The target was a YCII-related domain-containing protein from the Tremellomycetes fungi, and the sequence used may represent only one domain of it.

Target sequence: MPRFMVYAPDYPNVLEARMKVRPRHVERAKPDLAGGVNVYGGAFLPKAGSKAREAKLPEGAVNYAGSFMVYIFPTVDDVWARLKSDVFWTEGIWDKERVIVEELID

The site was a mostly helical surface, bordered by loops and a strand, where charged and nonpolar side chains lay close together. The binder was a nanobody that met it with all three complementarity-determining regions (CDRs) and part of its framework.

Starting nanobody: QVQLVESGGGLVQPGGRLRLSCAASGFTFSKADMQWYRQSPGTERELVAAIMAQGGYTDYGDSVKGRFTISRDNAKTTVYLEMNSLKPEDTATYYCSAWLNFKDYWGRGTQVTVSS

Folding the sequences together gives this model.
């Protein structure tokens, strides 16, 4: 079954909104991980040296720039269906115009 | 070795209150999202409350909103669930959970029984 990488950068200035809805995002991801559909996932940092990377945040806070996932689905259309159902898509966290899905070599 | 140990469960009358605690060790607590789940016999486990590592953002199951409060103390590596206005429907085993690096970790649970 094919593996797909997903690069889902956030819109600018959405960190607070991302954190507010993140509990629902995480709850949705858990069955995917348990079922082996999601084999990797996490947030990624702003580019090193960028203004966003160097920004001072409250203690313990991290400035995220988006999400990266590896999914196992039969088709790329299944991947897009999963993404469009995610709270990060529906609540305007992921920049819908910059999301990239690519099939990985086995 | 991740350890999550729940305490504070027991028998309480309807309208009563309880405070659950979950002592955590074996991981960087300040980086973990923490949750309480519950399960009654014959039902699916459900999310009761979550508190994020970053920003202290919380979420609650619809049936407990306004009655339960989740909090965390990073210095004591402990997460709490304050339960007020308890109802018989709240009777369940309550589980502490940690989410870190895309992995779930679970405690053994503590029983809460709400009965007249």
């Amino acid at each position: 079954m094919p593996r797909f990488m997903v690069y889902a950068p956030d819109y600018p200035n959405v960190l607070e909104a991302r954190m507010k809805v993140r509990p629902r995002h995480v709850e949705r991801a858990k069955p995917d991980l348990a079922g082996g559909v999601n084999v990797y996932g996490g947030a990624f940092l702003p580019k090193a040296g960028s203004k966003a990377r160097e920004a001072k945040l409250p203690e313990g806070a991290v400035n995220y720039a988006g999400s990266f996932m590896v999914y196992i689905f039969p088709t790329v259309d299944d991947v897009w269906a999963r993404l469009k159902s995610d709270v990060f898509w529906t609540e305007g966290i992921w920049d819908k115009e910059r999301v990239i899905v690519e099939e990985l070599i086995d | 070795q991740v350890q999550l140990v729940e305490s504070g469960g027991g028998l309480v009358q309807p309208g009563g209150r309880l405070r659950l605690s979950c002592a955590a060790s074996g991981f960087t607590f300040s980086k973990a999202d923490m949750q309480w789940y519950r399960q009654s016999p014959g039902t699916e486990r459900e999310l009761v409350a979550a508190i994020m590592a970053q920003g202290g953002y919380t979420d609650y199951g619809d049936s407990v909103k306004g009655r339960f409060t989740i909090s965390r103390d990073n210095a004591k590596t402990t997460v709490y669930l304050e339960m007020n206005s308890l109802k018989p429907e709240d009777t369940a085993t309550y589980y502490c959970s940690a989410w870190l690096n895309f992995k779930d970790y679970w405690g053994r649970g503590t029983q809460v029984t709400v009965s007249s």

Nothing was measured in the laboratory; all structures and binding effects were computed predictions. Residues are numbered sequentially along each chain, without an antibody numbering scheme. Each variant was made from, and compared with, the best design at that point, called the parent sequence.

The first substitution, Asp33→Gln in CDR1, replaced an acid that formed a salt bridge with target Arg22. It was predicted to impair binding severely. The variant could not be placed reliably on the target, but the result suggested that a neutral amide was a poor substitute for the charge facing this arginine.

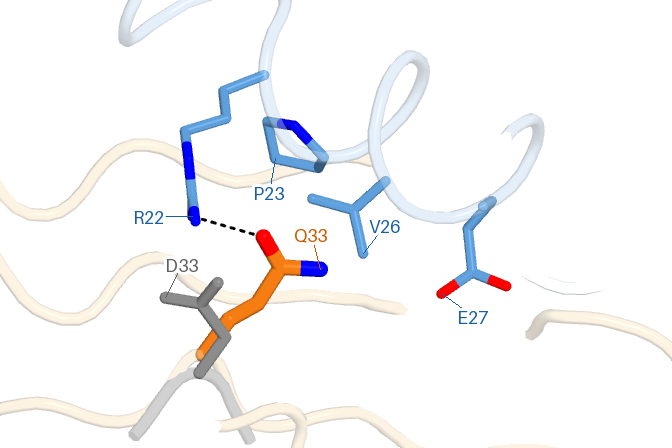
Asp33→Gln is shown near target Arg22, Pro23, Val26 and Glu27, with the old side chain gray, the new one orange and target residues blue. Each close-up shows one of several predicted models, with close polar atoms joined by dashes; the text goes by what most predictions agree on, which may be fewer bonds.

In CDR2, Tyr57→Gln changed a ring that rested against target Met19 and Lys20. This variant scored below the parent sequence. Glutamine kept only the Lys20 contact, and among other shifts, binder Tyr37 lost its hydrogen bonds to target Glu27 and Lys30. The broad ring probably covered the methionine better than a flexible amide could.

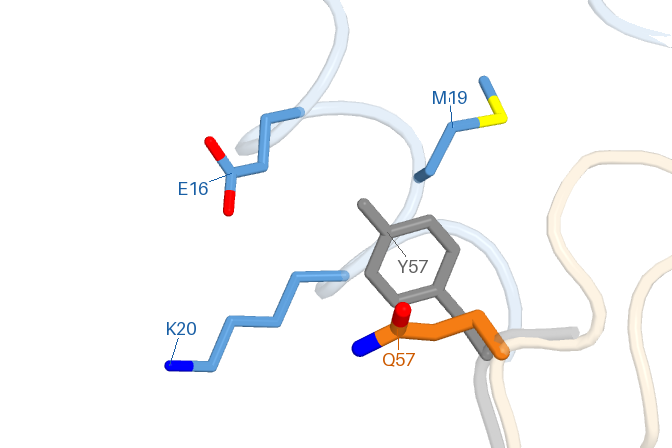
Tyr57→Gln is shown with target Glu16, Met19 and Lys20.

Trp99→Glu put an acid in CDR3, where the indole had lain across target Val26, Lys30 and Leu33. The variant fell far below the parent sequence, and no dependable binding geometry emerged. Any attraction to the lysine was presumably outweighed by the loss of a large nonpolar surface.

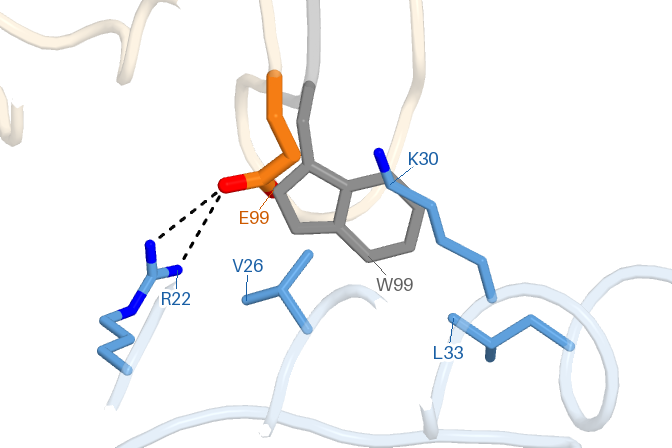
Trp99→Glu appears beside target Val26, Lys30 and Leu33.

Gln54→Ser altered a CDR2 residue that touched target Met19, Ala61 and Val62 and hydrogen-bonded to the Val62 backbone. The substitution was predicted to impair binding. The nanobody's placement was uncertain, though serine may have given up those contacts without offering anything in return.

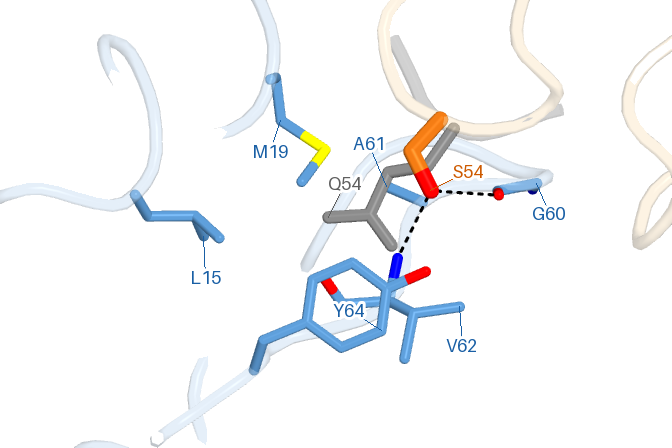
Gln54→Ser is drawn with target Met19, Ala61, Val62 and Tyr64.

With Tyr57→Lys, a flexible cation replaced the CDR2 ring lying on target Met19 and Lys20. The result scored far below the parent sequence and gave no trustworthy complex. Losing the ring and bringing a positive charge near the target's lysine could both have contributed.

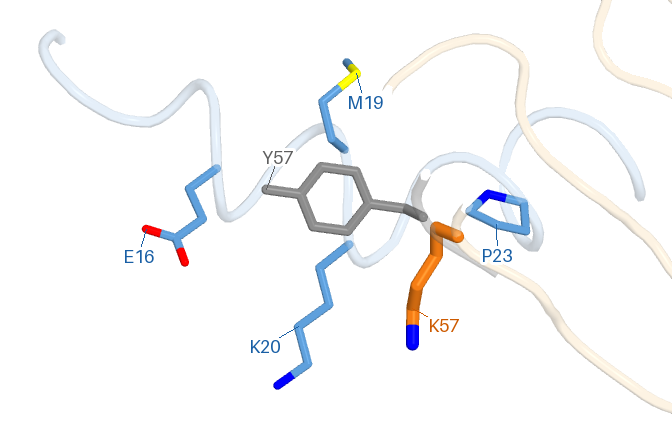
Tyr57→Lys is shown near target Glu16, Met19, Lys20 and Pro23.

Binder Asp59, also in CDR2, sat against target Pro23. Asp59→Phe was predicted to impair binding greatly. Aromatic rings often stack well on proline, but this position may have needed a small or acidic residue; the modelled arrangement was too uncertain to tell.

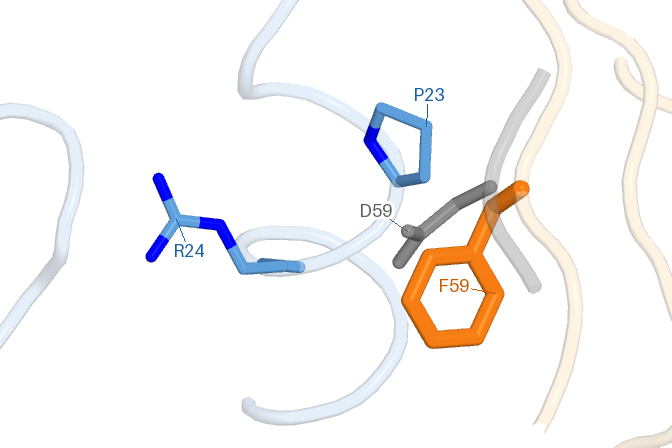
Asp59→Phe appears with target Pro23 and Arg24.

Tyr57→Arg exchanged the phenol beside target Met19 and Lys20 for a guanidinium group. This variant scored far below the parent sequence, and its contacts could not be assigned reliably. As with lysine, a cation seemed poorly suited to a patch that already carried one.

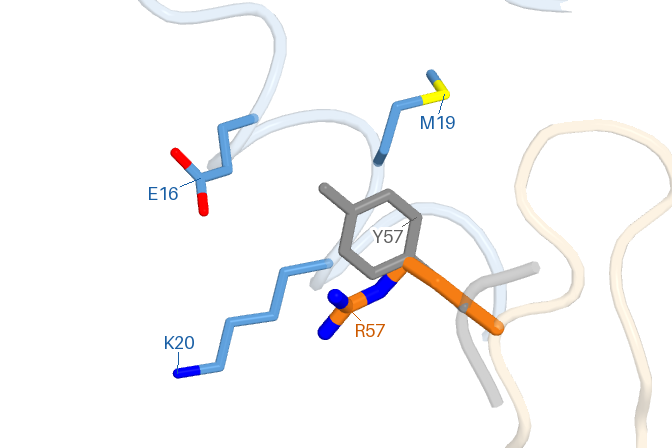
Tyr57→Arg is drawn beside target Glu16, Met19 and Lys20.

In CDR3, Phe102→Asn replaced a ring in contact with target Leu33, Tyr40 and Gly41. The substitution was predicted to improve binding and was carried into the parent sequence. Asparagine still touched Leu33, gave up Tyr40 and formed a hydrogen bond to the Gly41 backbone. Pairing with a polar backbone group on the target's strand was apparently worth more than the ring's broader contact.

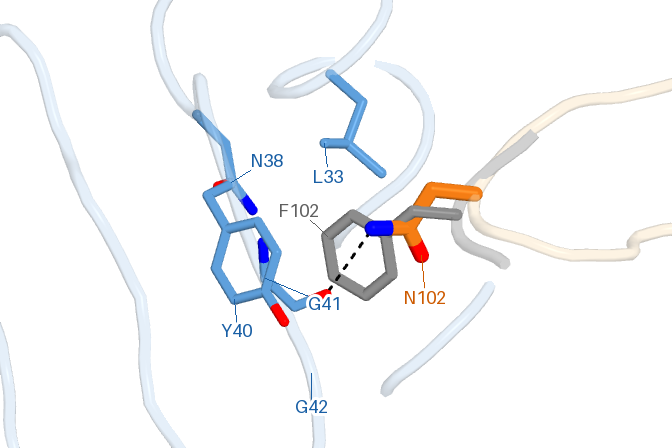
Phe102→Asn is shown with target Leu33, Tyr40 and Gly41.

On that background, Asp104→Trp changed the CDR3 acid that formed a salt bridge with target Lys30. The variant scored far below the new parent sequence. Tryptophan lay against the lysine but could not balance its charge, which likely accounted for the loss.

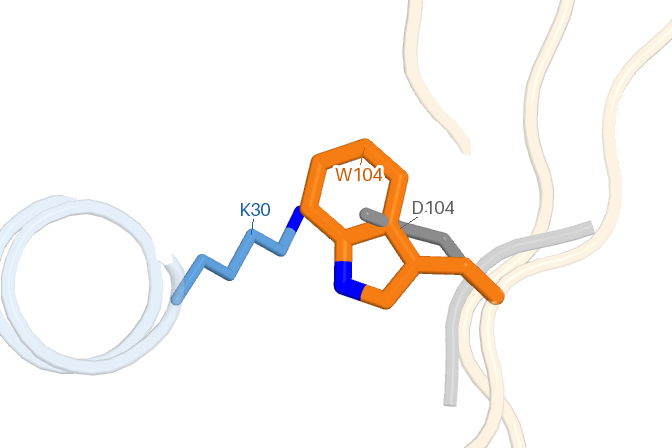
Asp104→Trp appears beside target Lys30.

Met52→Glu introduced a charge into CDR2 where methionine leaned on target Arg22 and Pro23. It was predicted to impair binding, even though glutamate kept both contacts and added a salt bridge to Arg22. The contacts alone did not explain this; stripping water from a carboxylate may have cost more than the ion pair returned.

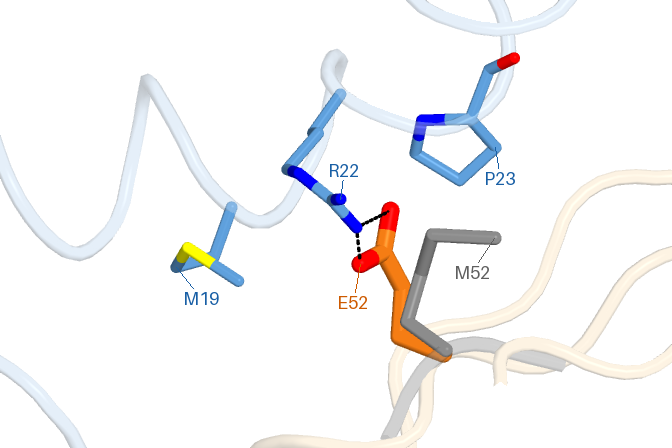
Met52→Glu is drawn with target Met19, Arg22 and Pro23.

Asp104→Arg reversed the charge of the CDR3 residue paired with target Lys30. This variant scored below the parent sequence. Arginine only grazed target Glu27 and Lys30, and the interface shifted: binder Asp33 left target Arg22 for Lys30, ending up near the like charge of Glu27, while binder Gln35 and Tyr37 each lost a hydrogen bond. The original salt bridge probably helped hold the nanobody in register.

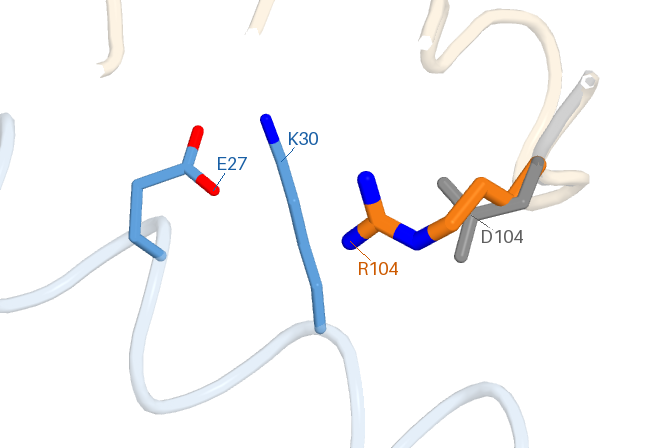
Asp104→Arg is shown near target Glu27 and Lys30, with the old binder superimposed on the new pose.

Gln54→Trp placed an indole where the CDR2 amide had met target Met19, Ala61 and Val62. The substitution was predicted to impair binding. Tryptophan retained Met19 and Ala61 and reached target Leu15 and Gly60, but lost Val62 and its backbone hydrogen bond. Extra bulk seemingly did not compensate for leaving this position without a polar interaction.

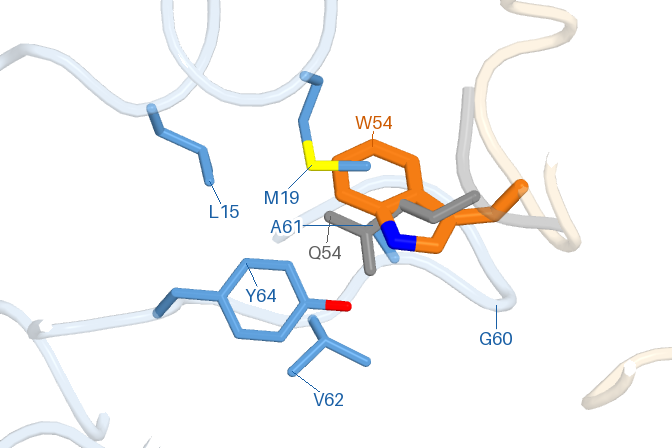
Gln54→Trp appears among target Leu15, Met19, Gly60, Ala61 and Val62.

Gln54→Asp put a short acid in place of the same amide, with its hydrogen bond to the backbone of target Val62. The variant scored far above the parent sequence and succeeded it, now carrying both Asp54 and Asn102. Aspartate gave up that bond but still touched target Met19 and Val62, and it formed a salt bridge with target Arg22 and a hydrogen bond to target Tyr64.

Nearby, binder Met52 reached target Val26, binder Gly55 made a backbone-to-backbone hydrogen bond with target Gly60, and binder Tyr57 hydrogen-bonded to target Glu16. A well-placed carboxylate appeared to seat the whole of CDR2 more closely.

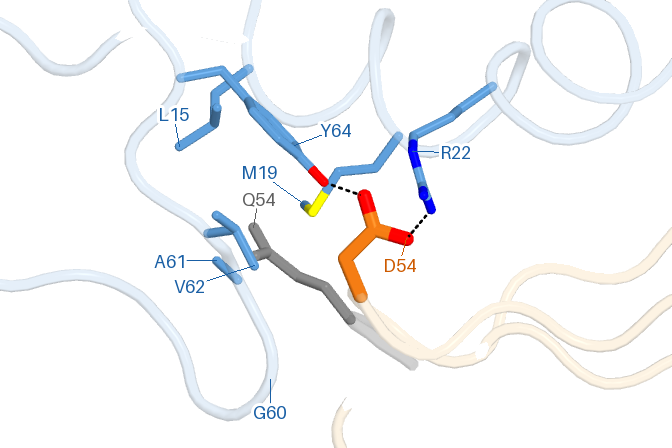
Gln54→Asp is drawn with target Met19, Arg22, Gly60, Val62 and Tyr64.

Met52→Ile brought branching to the CDR2 position now touching target Arg22, Pro23 and Val26. It was predicted to impair binding sharply. Isoleucine traded Val26 for target Met19, and binder Asp54 lost its Met19 contact and its salt bridge to Arg22. Methionine's slender, flexible shape probably let the neighbouring acid settle into place.

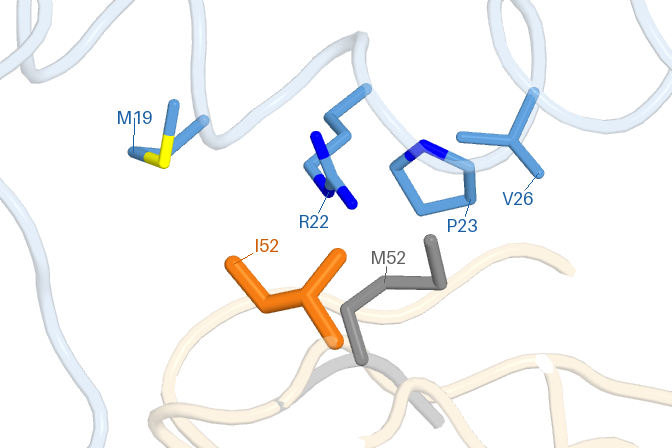
Met52→Ile is shown with target Met19, Arg22, Pro23 and Val26.

Asp59→Met lengthened and neutralised the CDR2 side chain next to target Pro23. The variant landed far below the parent sequence. Methionine added contacts with target Arg24 and Glu27, but binder Met52 drew away from target Val26, and binder Asp54 fitted less closely against target Arg22 and Val62. The larger residue may have displaced the rest of the loop.

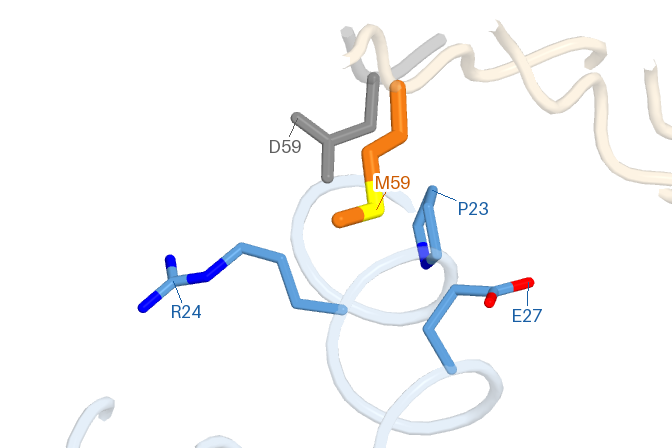
Asp59→Met appears near target Pro23, Arg24 and Glu27.

In CDR1, Gln35→Tyr replaced an amide hydrogen-bonded to target Lys30. This was predicted to impair binding heavily. Tyrosine touched the lysine without that bond, binder Met52 lost target Val26, and binder Asp54 lost close contact with target Met19 and Arg22. The ring was plausibly too large for this spot, with effects that spread to CDR2.

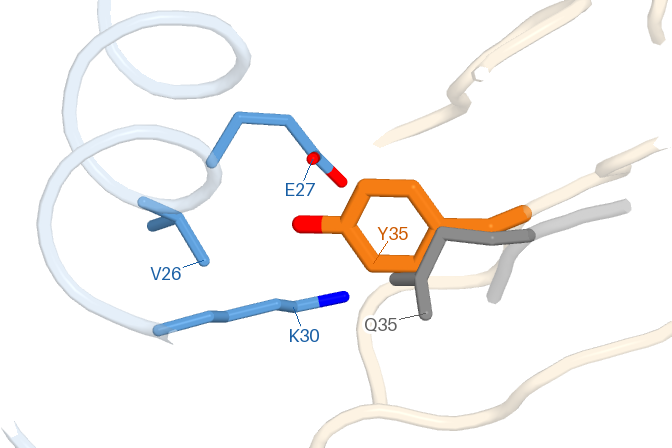
Gln35→Tyr is drawn beside target Val26, Glu27 and Lys30.

Tyr57→Arg was tried again in the parent sequence carrying Asp54 and Asn102, where the tyrosine hydrogen-bonded to target Glu16 as well as covering target Met19 and Lys20. It scored far below that sequence, with no reliable placement on the target. The chance of pairing with the glutamate apparently did not make up for the missing ring.

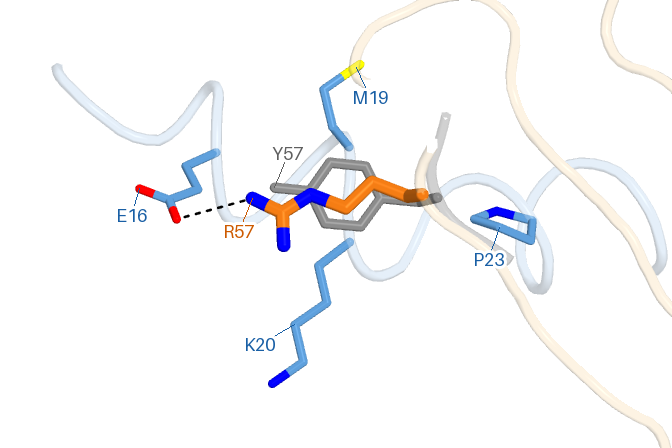
Tyr57→Arg is shown with target Glu16, Met19, Lys20 and Pro23.

The best design combined Gln54→Asp and Phe102→Asn. It scored far above the starting nanobody, and its interface was predicted with confidence.

Final nanobody: QVQLVESGGGLVQPGGRLRLSCAASGFTFSKADMQWYRQSPGTERELVAAIMADGGYTDYGDSVKGRFTISRDNAKTTVYLEMNSLKPEDTATYYCSAWLNNKDYWGRGTQVTVSS

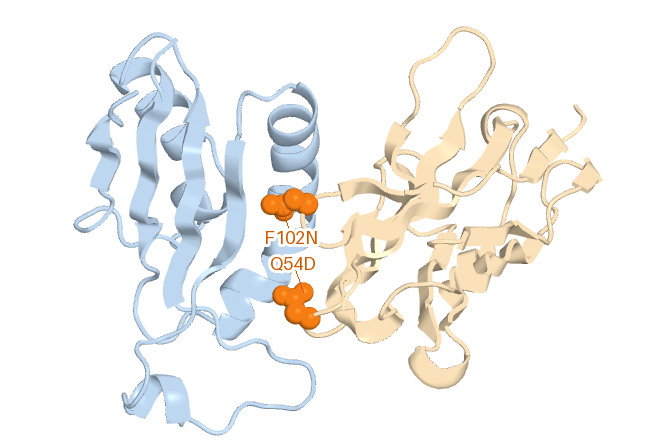
The whole final complex is shown with the target pale blue, the binder pale orange and the substituted side chains, Asp54 and Asn102, as orange spheres.

Overall, the predictions favoured short acids facing the target's Arg22 and Lys30. Binder Asp33 and Asp54 paired with the arginine, while binder Asp104 paired with the lysine, supported by hydrogen bonds from Gln35 and Tyr37. Placement seemed to matter as much as charge, since glutamate at binder position 52 was disfavoured despite its salt bridge.

Around those ion pairs, the preferred binder had a flexible methionine at 52, tyrosine at 57 over target Met19 and Lys20, tryptophan at 99 over target Val26, Lys30 and Leu33, and a small amide at 102 for the target's Gly41 backbone. Framework Tyr37 and Leu47 contacted target Glu27 but were never varied.

The predictions argued against removing the binder's acids at 33 or 104, replacing the rings at 57 or 99 with polar or charged chains, branching at 52, and adding bulk at 35, 54 or 59. They favoured keeping the contacts of CDR2 intact over gaining extra ones at a single position.